# Engineering an antibody Fv against a DUF3298 domain-containing protein

The target is a DUF3298 domain-containing protein from Bacteroidales.

Target sequence: MNVPEQVKNEARPLIEQYGDSFDYLGNREGQEAYLFRFPDDATVGFPFLYLFKDGEAMEVTGPGVFDFIDLYTPGIEDADEVGVE

Starting Fv, numbered sequentially along each chain: VH: DVQLQESGPSLVKPSQTLSLTCSVTGDSITNRYWSWIRKFPGNRLEYMGFVKNDDFSDYNPSLKSRISITRDTSKNQYYLDLNSVTTEDTATYYCANGSGSYWGQGTLVTVSA VL: DIVLTQSPATLSVTPGNSVSLSCRASQSISDFLHWYQQKSHESPRLLIKYTSILESGIPSRFSGSGSGTDFTLSINSVETEDFGMYFCQQTLGSNFTFGGGTKLEIK

A model of the two together, with the target as the first chain:
């Protein structure tokens, strides 16, 4: 999977600690969403979501992200999946 | 469909613990995260916190020293415990799922000597 | 905490006319802004999520717009069942906060 460099830059601390692994959730109105994939043995709190639009990336985390992820799951079929590894 | 209902005392004395139960039907509480919200006299809403499966919870910083939100998956219920209440805690208390799509009907709790 | 400021505090409208309600955030909240309606003796009812996404079962006369710090709830052709309180809520921060509300009343 080709994760935008801007997303990797925002996720740098997690990548350095846990590895470079993401799930692509889809595209909504030109905004791509990437969910950071923690190792199975990591103790994890909130999800870490990376939104990418117009060449800019933003990290979103906290309890609100649980419901934001659901927008991509039920409202986005699998048509926008781009080969998540 | 999903339904939530608050239960507990309507009157609590100052310095006591306010304890409420939210009973959930139509879904398993392990499938979502679950919140408590309260509405003060004067129409001010305050988010209190949530609980998710695996005992993951987080709280409004202003309440953090005296709040606990827990669950019992075998009863499909989750709970609010608010310690050391004062008259300022008088409010209508709501349980809701995390997204805010489903709310209980609310229960008025009065803190009075 | 992120402060949400709603205006006006009260809005009087004749049924059939359209209105807009404002919510402004003290810092950018991206599109993590939601709108609730609450009528007397009822629980809050989610209308709009993430700025502009209409909740299932909500009439299409409701719509939302904005981004960052400046958000609007619009009601096209207000009906008598629309009066009540309207609250915005943000969920970007670790502490969710609500606006102070706008009372929509029938003129």
């Amino acid at each position: 999977m080709n994760v935008p460099e801007q997303v990797k830059n925002e996720a740098r601390p997690l990548i350095e600690q846990y590895g470079d692994s993401f799930d692509y959730l889809g595209n909504r109105e030109g905004q791509e969403a990437y969910l950071f994939r923690f190792p199975d043995d990591a103790t994890v709190g909130f999800p870490f979501l990376y939104l990418f639009k117009d060449g800019e990336a933003m990290e979103v985390t906290g309890p609100g992200v649980f419901d934001f992820i659901d927008l991509y799951t039920p409202g986005i079929e699998d048509a926008d999946e781009v080969g998540v590894e | 469909d999903v339904q939530l209902q608050e239960s507990g005392p309507s009157l609590v004395k100052p310095s006591q613990t306010l304890s409420l139960t939210c009973s959930v039907t139509g879904d398993s509480i392990t499938n979502r995260y679950w919140s408590w919200i309260r509405k003060f006299p004067g129409n001010r809403l305050e988010y209190m916190g949530f609980v998710k499966n695996d005992d993951f919870s987080d709280y409004n910083p202003s309440l953090k020293s005296r709040i606990s939100i827990t669950r019992d998956t075998s009863k499909n219920q989750y709970y609010l415990d608010l310690n050391s209440v004062t008259t300022e805690d008088t409010a209508t208390y709501y349980c809701a799922n995390g997204s805010g799509s489903y709310w209980g009907q609310g229960t008025l709790v009065t803190v009075s000597a | 905490d992120i402060v949400l400021t709603q205006s006006p505090a009260t809005l009087s409208v004749t049924p059939g006319n359209s209105v807009s309600l404002s919510c402004r955030a003290s810092q950018s909240i991206s599109d993590f802004l939601h709108w609730y309606q609450q009528k007397s003796h009822e629980s809050p009812r989610l209308l709009i999520k993430y700025t502009s996404i209409l909740e299932s079962g909500i009439p299409s006369r409701f719509s939302g717009s904005g981004s960052g710090t400046d958000f609007t709830l619009s009601i096209n052709s207000v009906e008598t069942e629309d009066f009540g309180m309207y609250f915005c809520q943000q969920t970007l921060g670790s502490n969710f906060t609500f606006g102070g509300g706008t009372k929509l009343e029938i003129k």

All structures and binding effects here are computed estimates that have not been tested experimentally.

## VH S99A

The VH S99A variant is predicted to bind about as well as the starting design, which serves as the reference. In CDR-H3, Ser99 packs against target Asp67 and hydrogen-bonds to it through the backbone. Alanine loses the packing but keeps the bond, suggesting that the serine hydroxyl contributes little. The reference keeps serine.

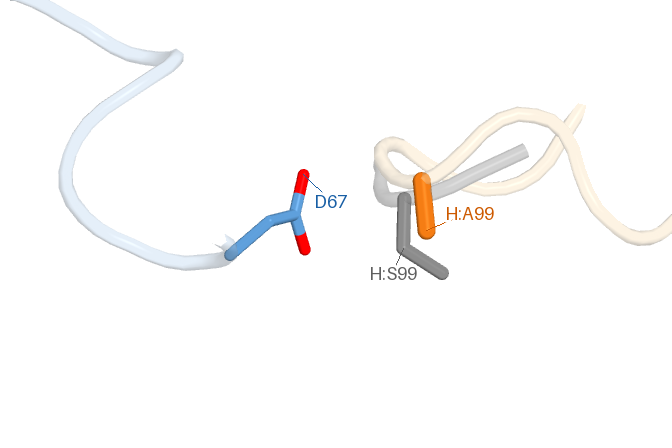
VH S99A beside target Asp67, with the old side chain gray, the new one orange and target residues blue. Here and below, any dashes link polar atoms that lie close in one sampled model; the discussion ignores those that don't recur across predictions.

## VH D58V

With VH D58V, predicted binding suffers greatly. Asp58 in CDR-H2 rests against target Phe46. Valine might seem a better partner for an aromatic ring, but the variant has no reliable bound arrangement, so contacts cannot explain the loss. Aspartate stays.

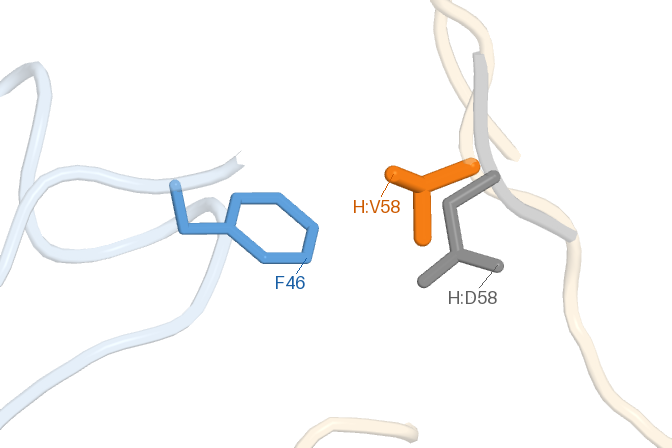
VH D58V overlaid on the earlier pose, near target Phe46.

## VH G98Y

What VH G98Y does to predicted binding is lower it sharply. Gly98 in CDR-H3 only grazes target Asp67, and with tyrosine the complex cannot be modeled confidently. The loop may need glycine's small size or backbone flexibility, and glycine is retained.

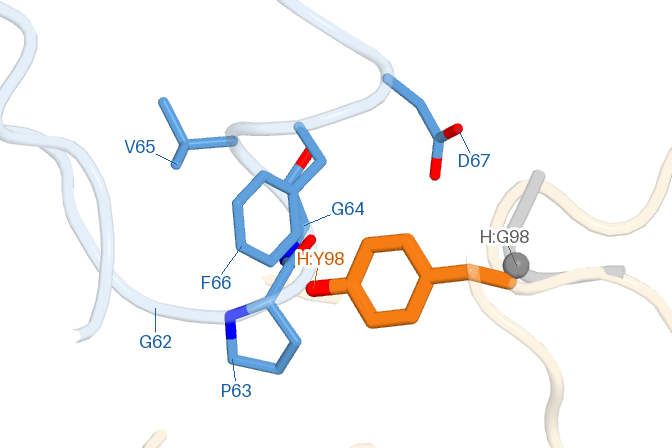
VH G98Y overlaid on the earlier pose, beside target Gly62 through Asp67.

## VL S30T and T91P

In the variant combining VL S30T and T91P, the modeled association is much weaker than in the reference. Ser30 in CDR-L1 packs against target Met58, while Thr91 in CDR-L3 brushes target Gly64. No dependable pose emerges. Proline could distort CDR-L3, but the two effects cannot be separated, and both replacements are dropped.

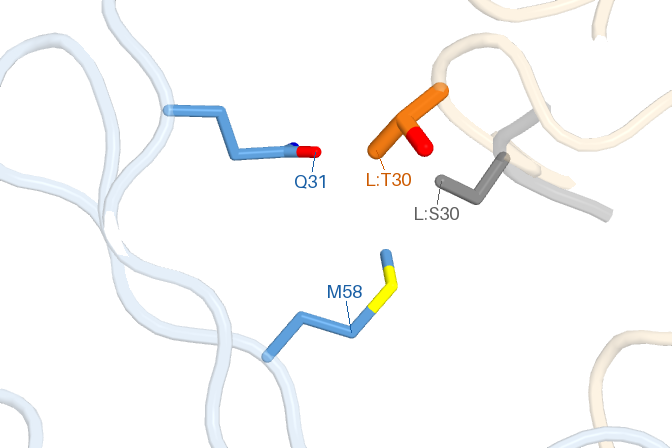
VL S30T with target Gln31 and Met58.

## VL I53L

The VL I53L variant is predicted to bind worse. Ile53 in CDR-L2 makes a hydrophobic contact with target Leu71. Leucine differs only in branching, yet leaves the binding geometry uncertain and the loss unexplained. Isoleucine remains.

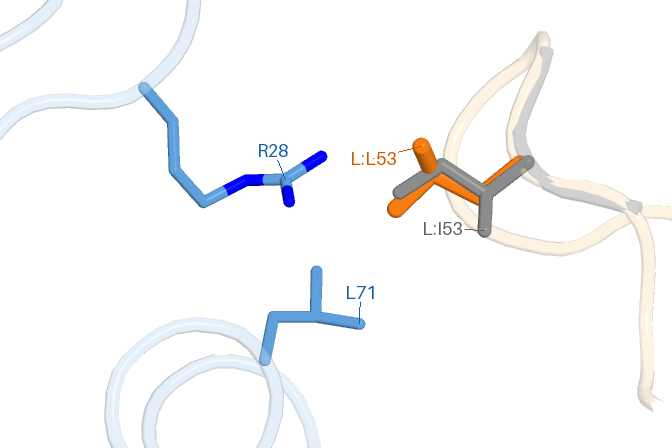
VL I53L overlaid on the earlier pose, near target Arg28 and Leu71.

## VH K52F

As for VH K52F, predicted binding improves. Lys52 in CDR-H2 packs only against target Phe66, whereas phenylalanine also reaches target Gly45 and Phe46. An uncharged ring plausibly suits this aromatic patch better than a charged amine.

The neighbors adjust too. VH Arg32 now packs against target Phe66, hydrogen-bonds to its backbone and forms a salt bridge with target Asp67. VH Tyr33 stops packing on those residues, and VH Phe56 leaves Phe66. This variant becomes the reference.

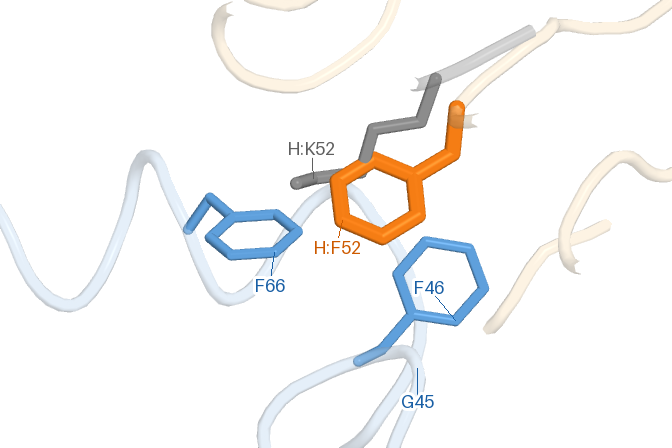
VH K52F with target Gly45, Phe46 and Phe66, the old binder overlaid on the new pose.

## VL G93Y

What follows from VL G93Y is a steep fall in predicted binding. Gly93 in CDR-L3 forms a backbone-to-backbone hydrogen bond with target Thr61. Tyrosine holds no stable target contact, and the hydrogen bond from VH Tyr33 to target Asp67 also disappears. Glycine probably permits a close approach that a bulky residue prevents, and it is kept.

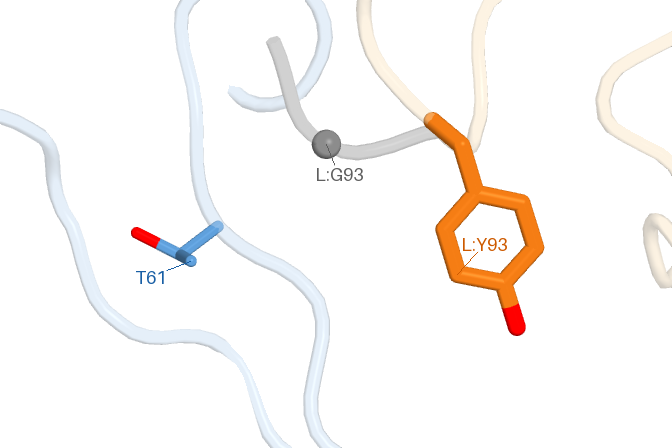
VL G93Y beside target Thr61.

## VH G98R and VL F96V

In the variant with VH G98R and VL F96V, the computed interaction is far weaker than in the reference. Arginine puts a long side chain where glycine skims target Asp67, and valine removes the CDR-L3 ring that lies against target Pro63. With no credible pose, either or both could be responsible. Neither is adopted.

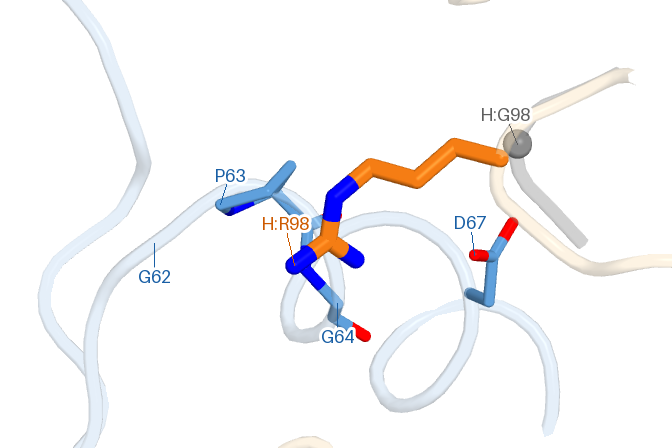
VH G98R overlaid on the earlier pose, near target Gly62, Pro63, Gly64 and Asp67.

## VH F50Y and VL Y50S

The variant pairing VH F50Y with VL Y50S is expected to bind worse. In CDR-H2, tyrosine preserves phenylalanine's packing against target Phe46 and Pro63. In CDR-L2, the original Tyr50 hydrogen-bonds to the backbone of target Gly64 and Phe68 and packs against Asp67, Phe68 and Leu71. Serine keeps only the Leu71 contact.

VH Tyr33 gains packing on target Phe66, but it and VH Arg32 lose their polar bonds to the target. Serine's short reach is the likelier cause, though it is not tested alone. The reference stands.

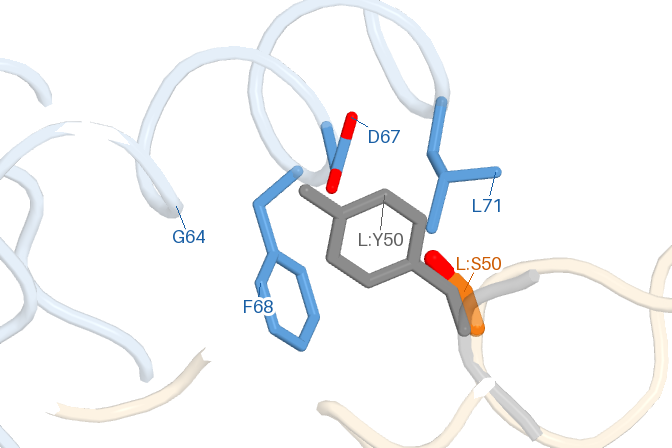
VL Y50S with target Gly64, Asp67, Phe68 and Leu71.

## VH G98S and VL S28R

With VH G98S and VL S28R together, predicted binding deteriorates severely. VH Gly98 and CDR-L1 Ser28 only lightly touch target Asp67 and Met58, respectively, and the variant cannot be placed with confidence. Even serine may be unsuitable at VH 98, but the accompanying arginine prevents a firm conclusion. Both are discarded.

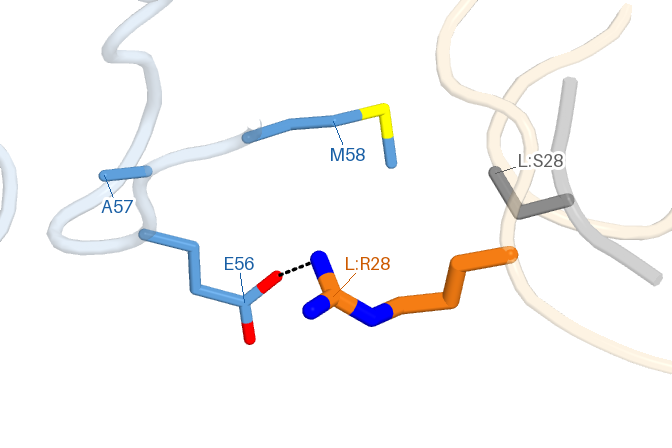
VL S28R near target Glu56, Ala57 and Met58.

## VH G98K

The effect of VH G98K on predicted binding is a large drop. Lysine might in principle pair with target Asp67, which glycine just reaches, but no trustworthy complex results. Tyrosine, arginine, serine and lysine all accompany large losses here, suggesting a need for glycine rather than for a particular charge. Gly98 stays.

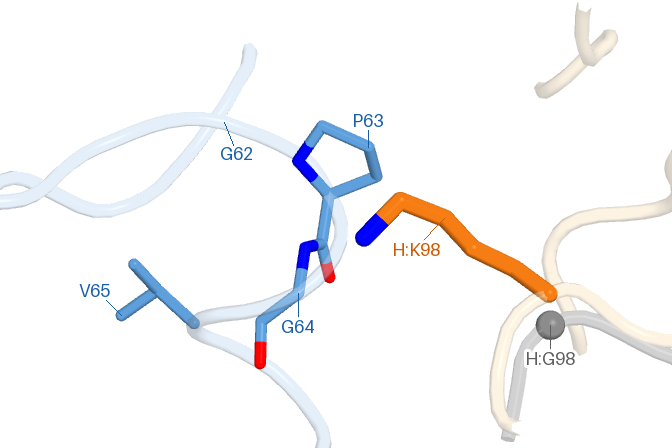
VH G98K overlaid on the earlier pose, beside target Gly62 through Val65.

## VL D31F and S94Y

In the variant carrying VL D31F and S94Y, the modeled association is stronger than in the reference. In CDR-L1, Asp31 packs against target Phe68, while its successor lies against target Arg28, Glu29 and Gln31. In CDR-L3, Ser94 scarcely reaches target Pro63, while tyrosine packs against target Phe46, Gly62 and Pro63.

Both rings appear to cover more surface, and removing aspartate may ease repulsion near target Glu29. Their separate contributions are unknown, and both enter the reference.

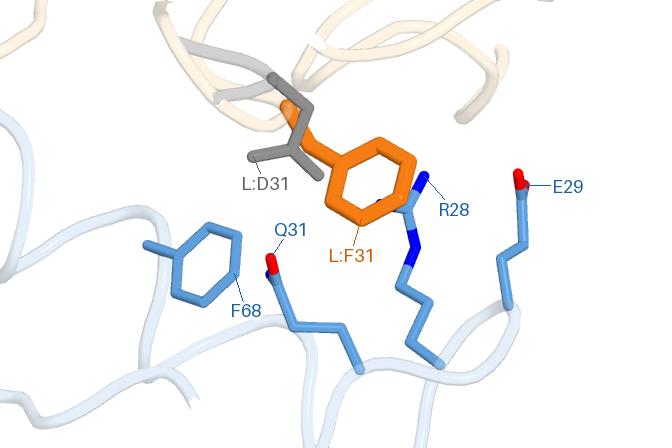
VL D31F with target Arg28, Glu29, Gln31 and Phe68.

## VL S30T and F96W

The variant with VL S30T and F96W is predicted to bind less well. Ser30 now hydrogen-bonds to target Gln31, and threonine trades that bond for packing against target Met58. Tryptophan keeps the contact of Phe96 with target Pro63 and adds Gly64.

VL Phe31 gains target Leu51 and Phe68, but VL Phe32 loses Phe68, and the salt bridge between VH Arg32 and target Asp67 breaks. These mixed changes point to no clear cause, and neither replacement is kept.

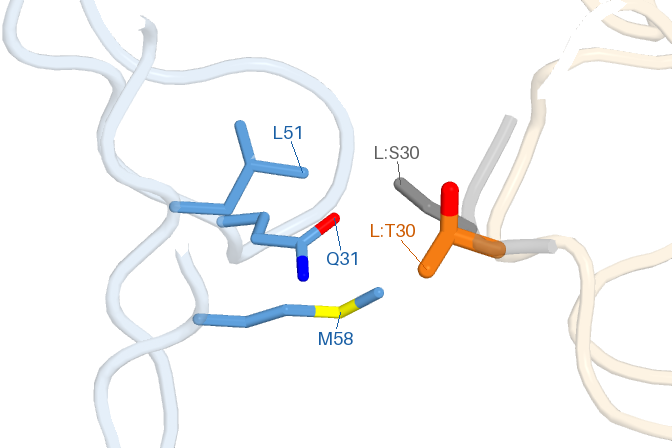
VL S30T with target Gln31, Leu51 and Met58.

## VL Y50A and L92Y

As for VL Y50A with L92Y, predicted binding suffers heavily. Ala50 retains packing on target Phe68 but loses the tyrosine's hydrogen bonds to target Arg28, Gly64 and Phe68 and its packing on Asp67 and Leu71. In CDR-L3, Leu92 sits against target Met58 and Val60, whereas tyrosine merely brushes target Glu59, perhaps because it fits that hydrophobic surface poorly.

VL Phe31 picks up target Phe68, but VH Arg32 and Tyr33 lose their bonds to target Asp67. Either replacement could account for the decline, and the reference is unchanged.

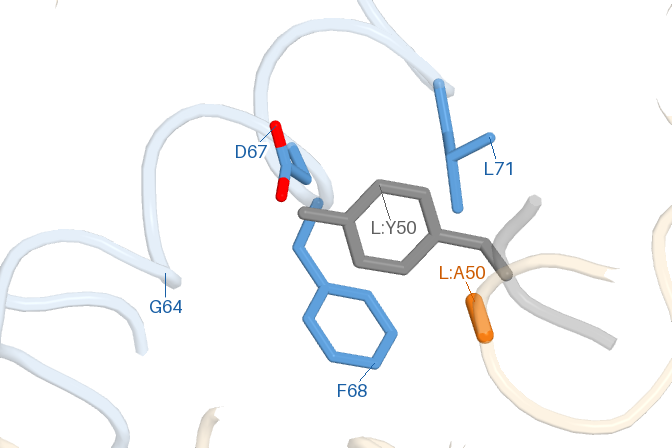
VL Y50A with target Gly64, Asp67, Phe68 and Leu71.

## VL S30P

What VL S30P does to predicted binding is raise it. Proline gives up serine's hydrogen bond to target Gln31 and packs against target Leu51 and Met58. VL Phe31 gains target Leu51 and Phe68, and VH Tyr33 regains packing on target Asp67. Meanwhile, VL Phe32 leaves Phe68, and VH Arg32 loses its bonds to Asp67 and the Phe66 backbone.

Several of these shifts also occur in the weaker S30T and F96W variant, so they are unlikely to explain the gain alone. Proline's nonpolar ring may fit better or stiffen CDR-L1. This variant becomes the reference.

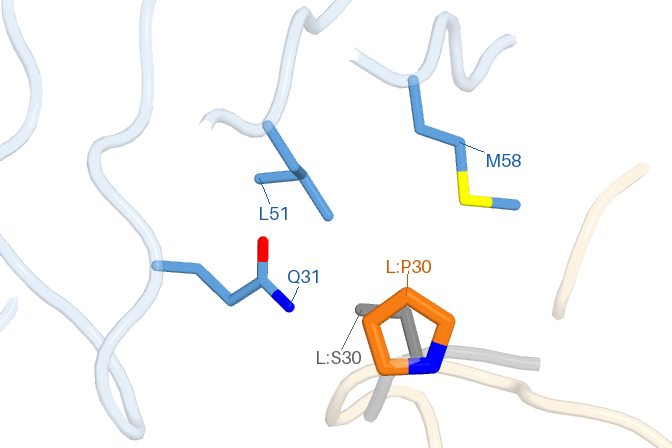
VL S30P with target Gln31, Leu51 and Met58.

## VH F56L

In the VH F56L variant, the computed interaction is about as strong as in the reference. Phe56 in CDR-H2 packs against target Phe46, while leucine makes no lasting contact. The ring may be dispensable because VH Phe50, VH Phe52 and VL Tyr94 also cover Phe46. The reference keeps phenylalanine.

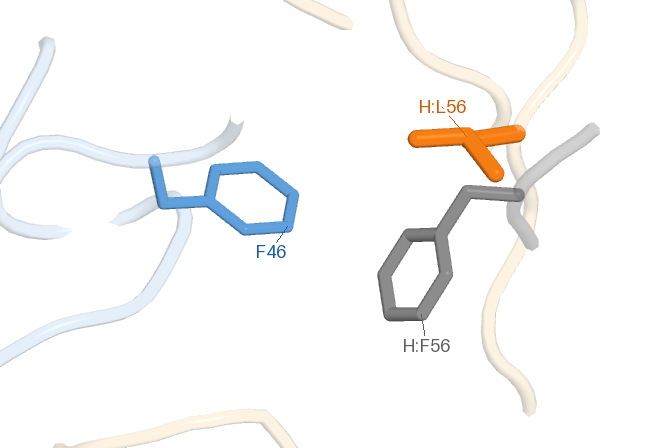
VH F56L beside target Phe46.

## VH R32G and VL F31I

The variant combining VH R32G and VL F31I is expected to bind worse. Arg32 in CDR-H1 packs on target Phe66 and now forms a salt bridge with target Asp70, whereas glycine only grazes Phe66. VL Phe31 spans target Arg28, Glu29, Gln31, Leu51 and Phe68, of which isoleucine retains only Phe68.

VL Phe32 and Ile53 gain target Phe68 and Leu71, respectively, while VL Phe32 loses target Leu49 and VL Tyr94 loses target Thr61. Both smaller residues probably sacrifice useful reach, though their effects are not separated. Neither is adopted.

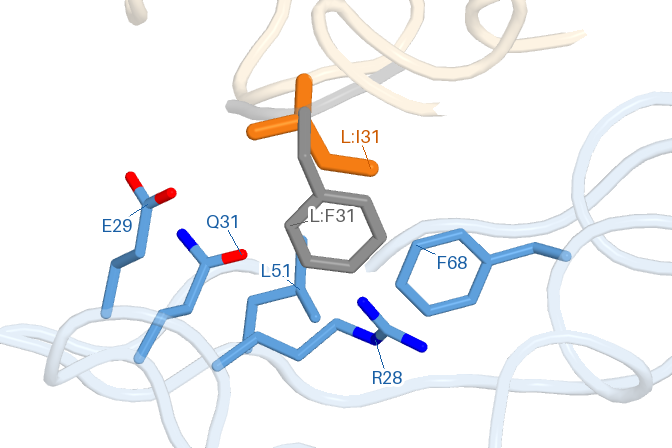
VL F31I with target Arg28, Glu29, Gln31, Leu51 and Phe68.

## What the predictions favor

The best design carries VH K52F and VL S30P, D31F and S94Y. Its interface is modeled with confidence, and it is predicted to bind far better than the starting Fv.

Final sequence: VH: DVQLQESGPSLVKPSQTLSLTCSVTGDSITNRYWSWIRKFPGNRLEYMGFVFNDDFSDYNPSLKSRISITRDTSKNQYYLDLNSVTTEDTATYYCANGSGSYWGQGTLVTVSA VL: DIVLTQSPATLSVTPGNSVSLSCRASQSIPFFLHWYQQKSHESPRLLIKYTSILESGIPSRFSGSGSGTDFTLSINSVETEDFGMYFCQQTLGYNFTFGGGTKLEIK

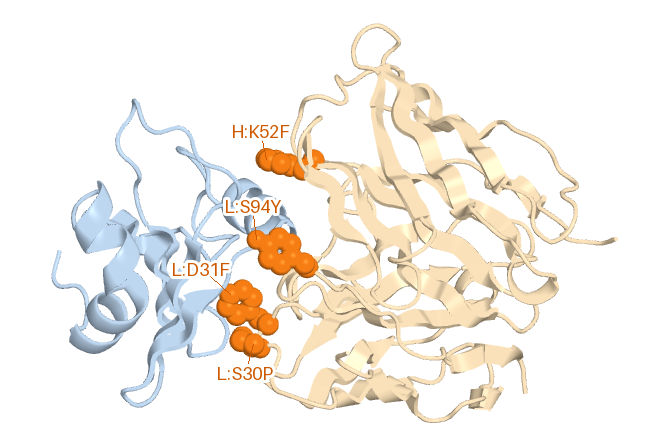
The final complex, with the target pale blue, the binder pale orange and side chains that differ from the start as orange spheres.

The predictions favor aromatic side chains at VH 50, VH 52, VL 94 and VL 96 around target Phe46, Pro63 and Phe66. On the target's strands, they favor VL Pro30 against Leu51 and Met58, VL Leu92 against Met58 and Val60, and a broad ring at VL 31 reaching Arg28 and Gln31.

Along the target's helix, the favored residues combine packing with polar bonds: VL Tyr50 at Gly64 and Phe68, VH Tyr33 and the VH 99 backbone at Asp67, and VH Arg32 at Phe66 and Asp70. VH 99 tolerates alanine, and VH 56 tolerates leucine.

The predictions argue against replacing VH Gly98 or VL Gly93, and against VH D58V and VL I53L. Shortening VL Tyr50 or enlarging VL Leu92 also looks unfavorable, although that evidence comes only from paired replacements.